Mutating a nanobody against a Eubacteriales nuclease domain protein

The target is a Phage-Barnase-EndoU-ColicinE5/D-RelE like nuclease 3 domain-containing protein from Eubacteriales.

Target sequence: MNSHDNLFPVGIYNSLFNKILSITLPCGKIYQSGGLHKHISNRHPDCLKYLNSIPDIIDSPDYIGINPHEAKSIELVKKYDSNILVGIKLDLSKNYLYVASLYEISDAKVNRRLHGGRLKPFKKC

Starting nanobody, numbered sequentially along the chain: DVQLQESGGGLVQAGGSLRLSCAASGSILDFVYMGWWRQAPGKEREFVARIGSAGYTRLADSVKGRFTISIDSAENTLALQMNRLKPEDTAVYYCFAYDVGYYWGQGTQVTVSS

Structure prediction before any mutation:
Amino acid sequence: MNSHDNLFPVGIYNSLFNKILSITLPCGKIYQSGGLHKHISNRHPDCLKYLNSIPDIIDSPDYIGINPHEAKSIELVKKYDSNILVGIKLDLSKNYLYVASLYEISDAKVNRRLHGGRLKPFKKC
Amino acid sequence: DVQLQESGGGLVQAGGSLRLSCAASGSILDFVYMGWWRQAPGKEREFVARIGSAGYTRLADSVKGRFTISIDSAENTLALQMNRLKPEDTAVYYCFAYDVGYYWGQGTQVTVSS
Repeated sequence: MNSHDNLFPVGIYNSLFNKILSITLPCGKIYQSGGLHKHISNRHPDCLKYLNSIPDIIDSPDYIGINPHEAKSIELVKKYDSNILVGIKLDLSKNYLYVASLYEISDAKVNRRLHGGRLKPFKKC
Repeated sequence: DVQLQESGGGLVQAGGSLRLSCAASGSILDFVYMGWWRQAPGKEREFVARIGSAGYTRLADSVKGRFTISIDSAENTLALQMNRLKPEDTAVYYCFAYDVGYYWGQGTQVTVSS
């Protein structure tokens, strides 16, 4: 397994994500690379405190969606004090899902994306 | 199927320390996270601490600064170091692991006398 190759399991891809979003990503573990911390510190340093929340966001997001400009990916959003978005992508060469991004989005942006259909409500069954 | 077995519970005087261990039948590094819940007499179970495979930890406010959670990958065990114990820490402590679902141990009794 890849946990010792700089990959750490941080969640399980819920098959309902495929059903709700009409996509076909592989169900199974979602990984975090050892480089994610550095990536977030460079791009969104105020979100470093949410790294330990990634498993919770994956397990029970409030909204799920697809970025129309990103193939083979999903977005998971959970409301804390702020809305936190976790972007997940498929590594096409190794066929595994990984956390690609973690950042805040505003209530206005969430509402706009819900209205436009990019985001959909999610309830864990 | 995953089997979790706690050890290290016992009786200790207030101010003392205990170290709980949880042995897992599968590779501990394959879990999304592991941790501890506890249940005191007459109370609902409450979260104590968890640690993810990437090493990030979360502790309940009531134990921050006193308890430390760790993984020993070489021994394939989860540990909870409990320092400056109080009578309020008296409970059955349950090891748990998350991977697709939750797995629970049978629990180990911790009793802190005044």

All structures and binding outcomes here are computed predictions, with no experimental measurements behind them.

The first trial mutates binder arginine 58 to lysine, in CDR2, and the predicted verdict on binding is steady. Lysine keeps the salt bridge to target Asp56 but loses the hydrogen bond to target Ser53, suggesting that the charge matters more. The starting design remains the template, the best design so far, on which the next mutation is made.

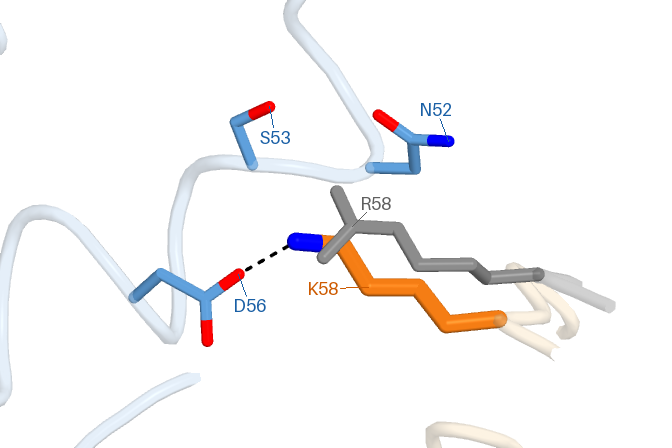
Arginine 58 to lysine, with the old side chain gray, the new one orange, and target Asn52, Ser53 and Asp56 blue. Each close-up shows one of several predicted models, with close polar atoms joined by dashes; only those that persist from model to model count as bonds in the text.

Following phenylalanine 31 to isoleucine, in CDR1, predicted affinity turns out higher. Either side chain only grazes target Pro9, so the contacts do not explain the gain. This variant becomes the template.

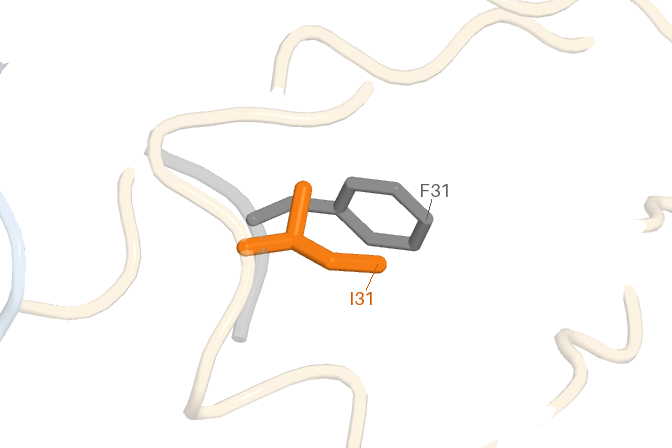
Phenylalanine 31 to isoleucine, with no target residue near enough to draw.

Trial 3 combines leucine 29 to aspartate in CDR1 with arginine 50 to isoleucine in CDR2. Of template and variant, the better predicted binder is the template, by far. The variant cannot be placed reliably on the target. Binder Leu29 only brushes target Pro9, whereas Arg50 forms a salt bridge with target Asp56. Losing that charge pair is a plausible cause, though this trial cannot separate the mutations.

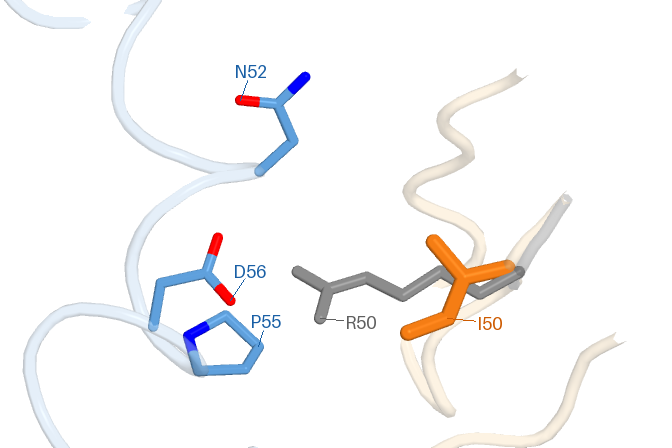
Arginine 50 to isoleucine, overlaid on the template's pose, with target Asn52, Pro55 and Asp56.

According to the structural model, binder serine 53 to methionine, in CDR2, greatly decreases binding. The serine rests against target Pro9 and hydrogen bonds to its backbone. Methionine is longer and lacks the hydroxyl, and either difference might explain why no dependable complex emerges.

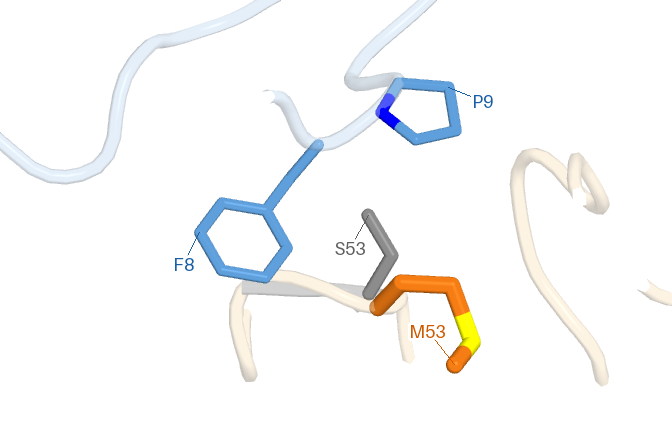
Serine 53 to methionine, beside target Phe8 and Pro9.

In silico, tyrosine 56 to alanine, also in CDR2, should lower affinity sharply. In the template, the tyrosine lies against target Leu51 and Asn52, both in a helix, and hydrogen bonds to target Gln32. Alanine's methyl group probably cannot cover that surface, and the variant's placement is uncertain.

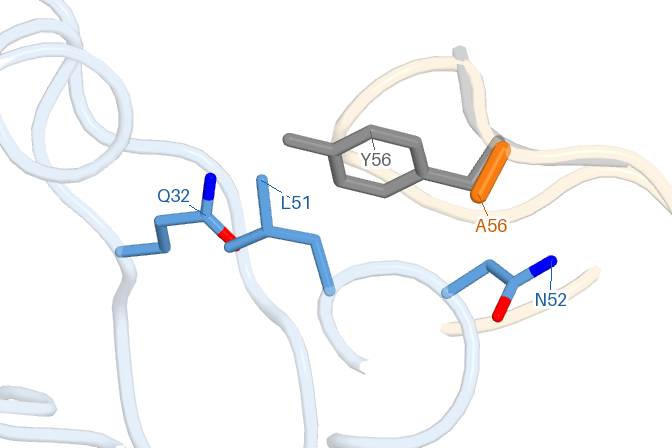
Tyrosine 56 to alanine, overlaid on the template's pose, with target Gln32, Leu51 and Asn52.

For binder serine 53 to alanine, the computed verdict is that binding holds steady. Alanine still sits against target Pro9 but gives up the backbone hydrogen bond. That bond therefore looks dispensable, which points to size as methionine's problem. The template keeps its serine.

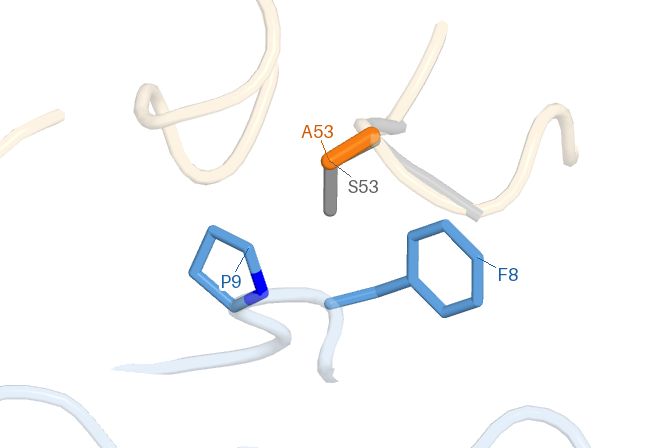
Serine 53 to alanine, beside target Phe8 and Pro9.

Modelled affinity following tyrosine 56 to glycine turns out far lower. No side chain remains to meet target Gln32, Leu51 and Asn52, and no trustworthy bound arrangement appears. Glycine may also loosen the loop, but the alanine result suggests that losing the tyrosine is explanation enough.

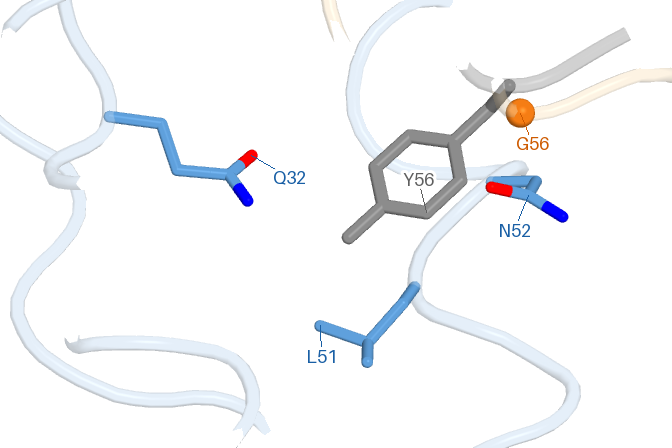
Tyrosine 56 to glycine, with target Gln32, Leu51 and Asn52.

Between the template and an arginine 50 to tyrosine variant, the template is predicted to bind much better. Neutral tyrosine cannot replace the salt bridge to target Asp56, and the binder's position becomes unclear. Because this mutation comes alone, it shows that replacing Arg50 can be enough to undo the modelled complex.

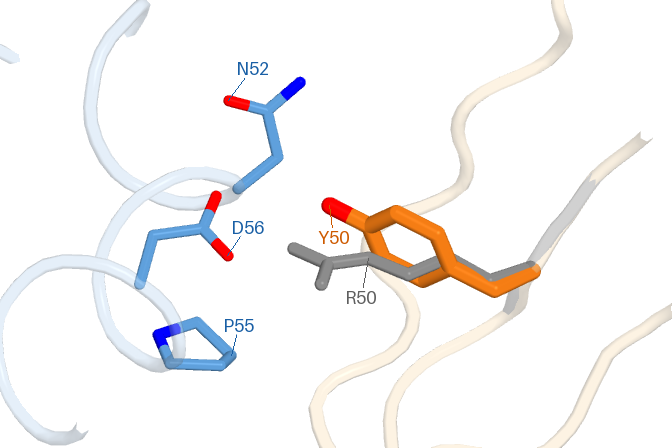
Arginine 50 to tyrosine, overlaid on the template's pose, with target Asn52, Pro55 and Asp56.

In the structural model, binder serine 53 to arginine strongly decreases binding. The serine's close fit against target Pro9 gives way to an unresolved docking. Arginine can donate hydrogen bonds yet fares like methionine, so space beside this target strand appears to be the limit.

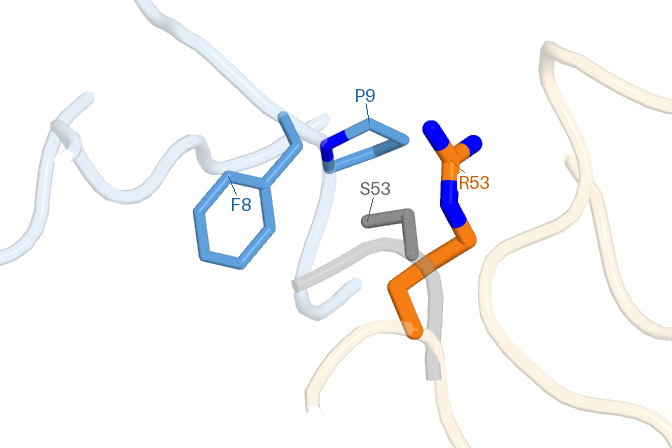
Serine 53 to arginine, beside target Phe8 and Pro9.

By computation, tyrosine 56 to valine should lower affinity greatly. Again the binder has no reliable placement. Valine is hydrophobic but short and branched, so covering target Leu51 and Asn52 seems to take the reach of the aromatic ring, perhaps helped by its hydroxyl.

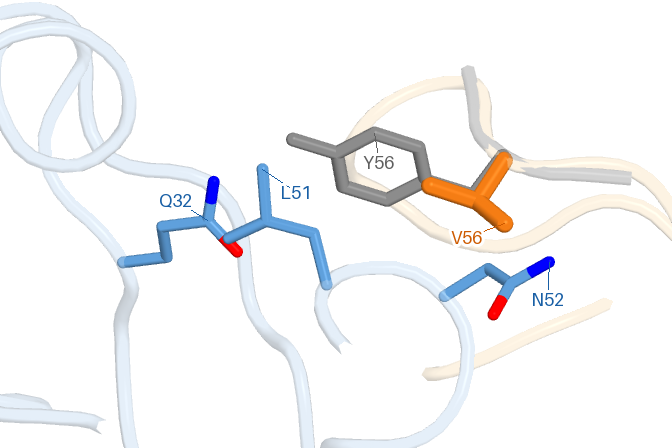
Tyrosine 56 to valine, overlaid on the template's pose, with target Gln32, Leu51 and Asn52.

Trial 11 pairs binder serine 53 to glycine with arginine 58 to tryptophan, and the predicted verdict is worsened binding. Glycine loses the hydrogen bond and packing at target Pro9, only skimming it and Phe8. Tryptophan trades the salt bridge for faint contact with target Ser53 and Asp56. The lost charge may matter, but either mutation could contribute.

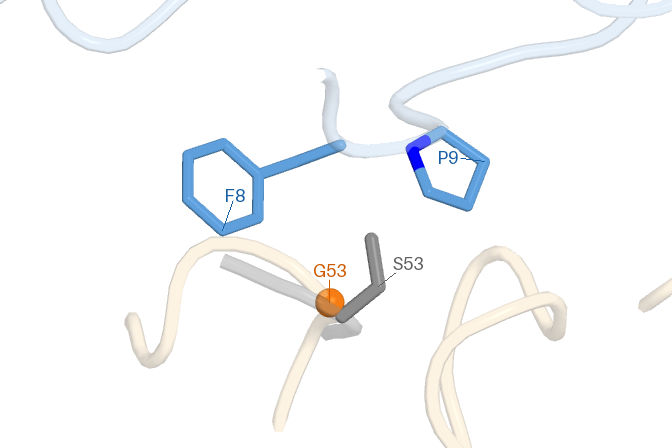
Serine 53 to glycine, beside target Phe8 and Pro9.

After binder serine 53 to isoleucine together with arginine 58 to asparagine, computed affinity turns out far lower. The complex is too uncertain to read new contacts from. Isoleucine adds bulk beside target Pro9 and asparagine removes a charge facing target Asp56, so both are suspects. The template still carries only the Ile31 mutation.

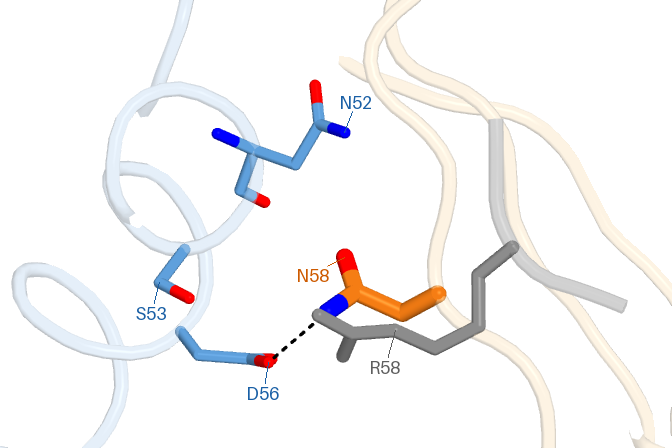
Arginine 58 to asparagine, with target Asn52, Ser53 and Asp56.

Trial 13 changes valine 32 to isoleucine, in CDR1, and the better predicted binder of the two designs is the variant. In the template, valine lies along target strand residues Val10, Gly11 and Ile12. Isoleucine keeps these and also reaches target Pro9 and Pro55, so its extra carbon probably fills a hydrophobic space between strand and helix. Elsewhere, binder Tyr56 gains contact with target His37, and binder Arg58 a hydrogen bond to target Ser53. This variant becomes the template.

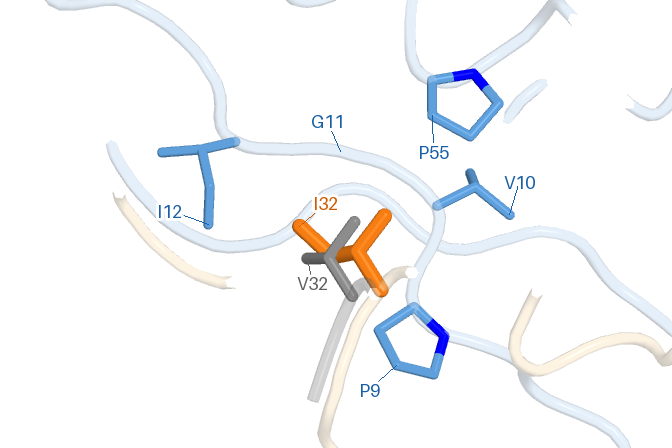
Valine 32 to isoleucine, with target Pro9, Val10, Gly11, Ile12 and Pro55.

According to the model, isoleucine 32 to tyrosine decreases binding severely. Isoleucine fits between the target's Pro9 to Ile12 stretch and Pro55, whereas the variant finds no convincing position. A large, rigid ring with a polar tip is probably more than this space accepts.

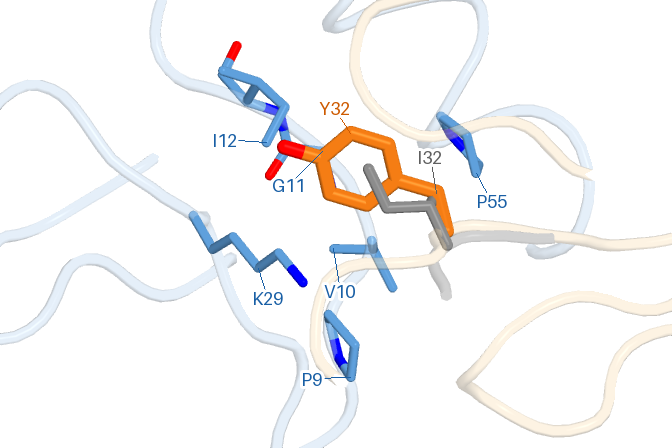
Isoleucine 32 to tyrosine, overlaid on the template's pose, with target Pro9 to Ile12, Lys29 and Pro55.

In silico, aspartate 30 to glutamate in CDR1, with arginine 50 to tyrosine, should lower affinity steeply. In the template, Asp30 makes a backbone hydrogen bond to target Lys29, while Arg50 pairs with target Asp56 and bonds to the backbone of target Asn52. The variant's contacts cannot be assigned. Tyr50 is already damaging alone, so this says little about Glu30.

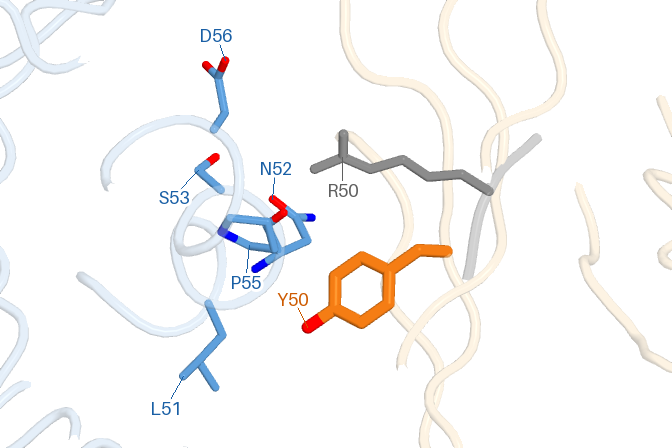
Arginine 50 to tyrosine, with target Leu51, Asn52, Ser53, Pro55 and Asp56.

For isoleucine 32 to methionine plus alanine 54 to tyrosine, in CDR2, the modelled verdict is much worse binding. No clear binding mode remains. Flexible methionine may fit the target strand less snugly than isoleucine, or tyrosine may crowd target Phe8, which the alanine touches. Neither mutation is tested alone.

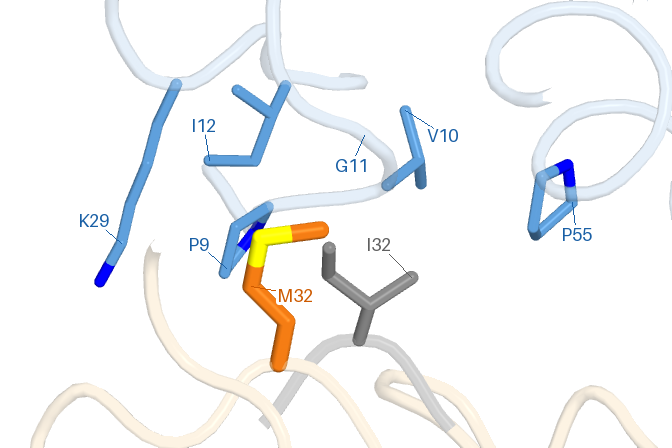
Isoleucine 32 to methionine, with target Pro9 to Ile12, Lys29 and Pro55.

Following alanine 54 to leucine and, in CDR3, tyrosine 98 to arginine, predicted affinity turns out higher. Leucine keeps the contact with target Phe8 and extends to target Gln32. Arginine replaces tyrosine's hydrogen bond to target Asp59 with a salt bridge, and binder Tyr102 gains a hydrogen bond to the same aspartate. Binder Arg58 shifts its hydrogen bond from target Ser53 to the backbone of target Asn52. Fuller packing and better charge pairing may both help, and the mutations enter the template together.

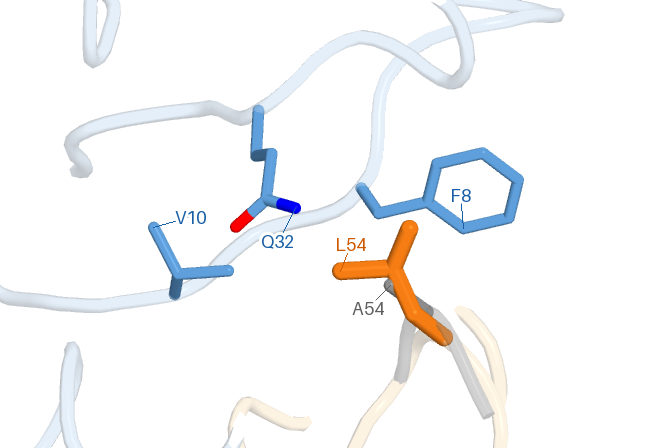
Alanine 54 to leucine, with target Phe8, Val10 and Gln32.

According to the structural model, binder serine 53 to glycine with valine 100 to phenylalanine, in CDR3, leaves binding essentially unaffected. Glycine loses the serine's hold on target Pro9 and only brushes Phe8. Where valine hardly reaches target Ile12, phenylalanine settles against target Ile12, Gly28 and Lys29, and binder Arg58 regains its hydrogen bond to target Ser53. Gain and loss may cancel, or both may be small. The template is kept.

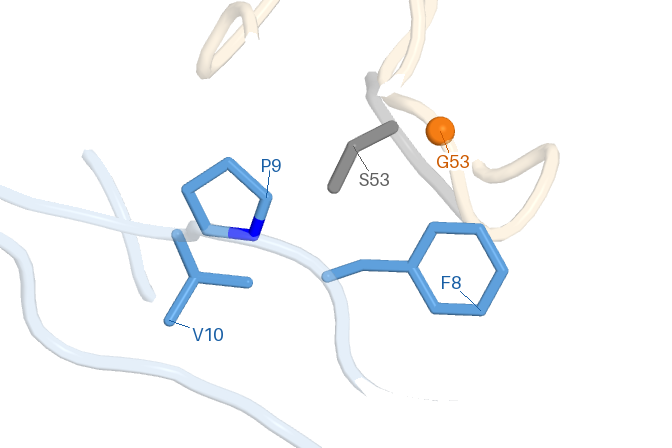
Serine 53 to glycine, with target Phe8, Pro9 and Val10.

The best design overall carries Ile31, Ile32, Leu54 and Arg98, and is predicted to bind far better than the start, with a confidently modelled interface.

Final sequence: DVQLQESGGGLVQAGGSLRLSCAASGSILDIIYMGWWRQAPGKEREFVARIGSLGYTRLADSVKGRFTISIDSAENTLALQMNRLKPEDTAVYYCFARDVGYYWGQGTQVTVSS

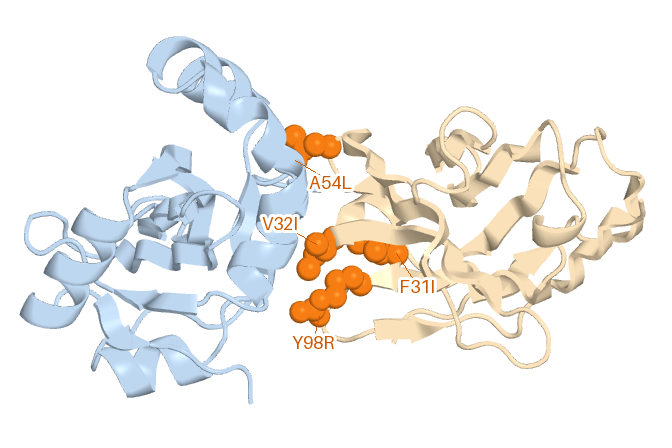
The whole final complex, with the target pale blue, the binder pale orange, and side chains that differ from the start as orange spheres.

The predictions favor a binder that fits closely along the target's Phe8 to Ile12 strand. At binder position 32 they prefer isoleucine to valine and disfavor tyrosine. Position 53 should stay small, serine or alanine, as every bulky replacement tried is in a design that fares far worse. Position 54 accepts leucine against target Phe8 and Gln32, though its benefit is seen only alongside Arg98. Isoleucine is favored at position 31 for no evident structural reason.

On the target's helical surface, the predictions favor keeping binder Tyr56 over target Leu51 and Asn52, and meeting the acidic residues with positive charge: Arg50 and either arginine or lysine at 58 for target Asp56, and Arg98, supported by Tyr102, for target Asp59. In the final model, binder Tyr33 also rests on target Pro55, while binder Asp30 and Asp99 engage target Lys29 through a backbone hydrogen bond and a salt bridge respectively. The changes to avoid are removing the charges that face target Asp56, shrinking binder Tyr56, and overfilling binder positions 32 and 53.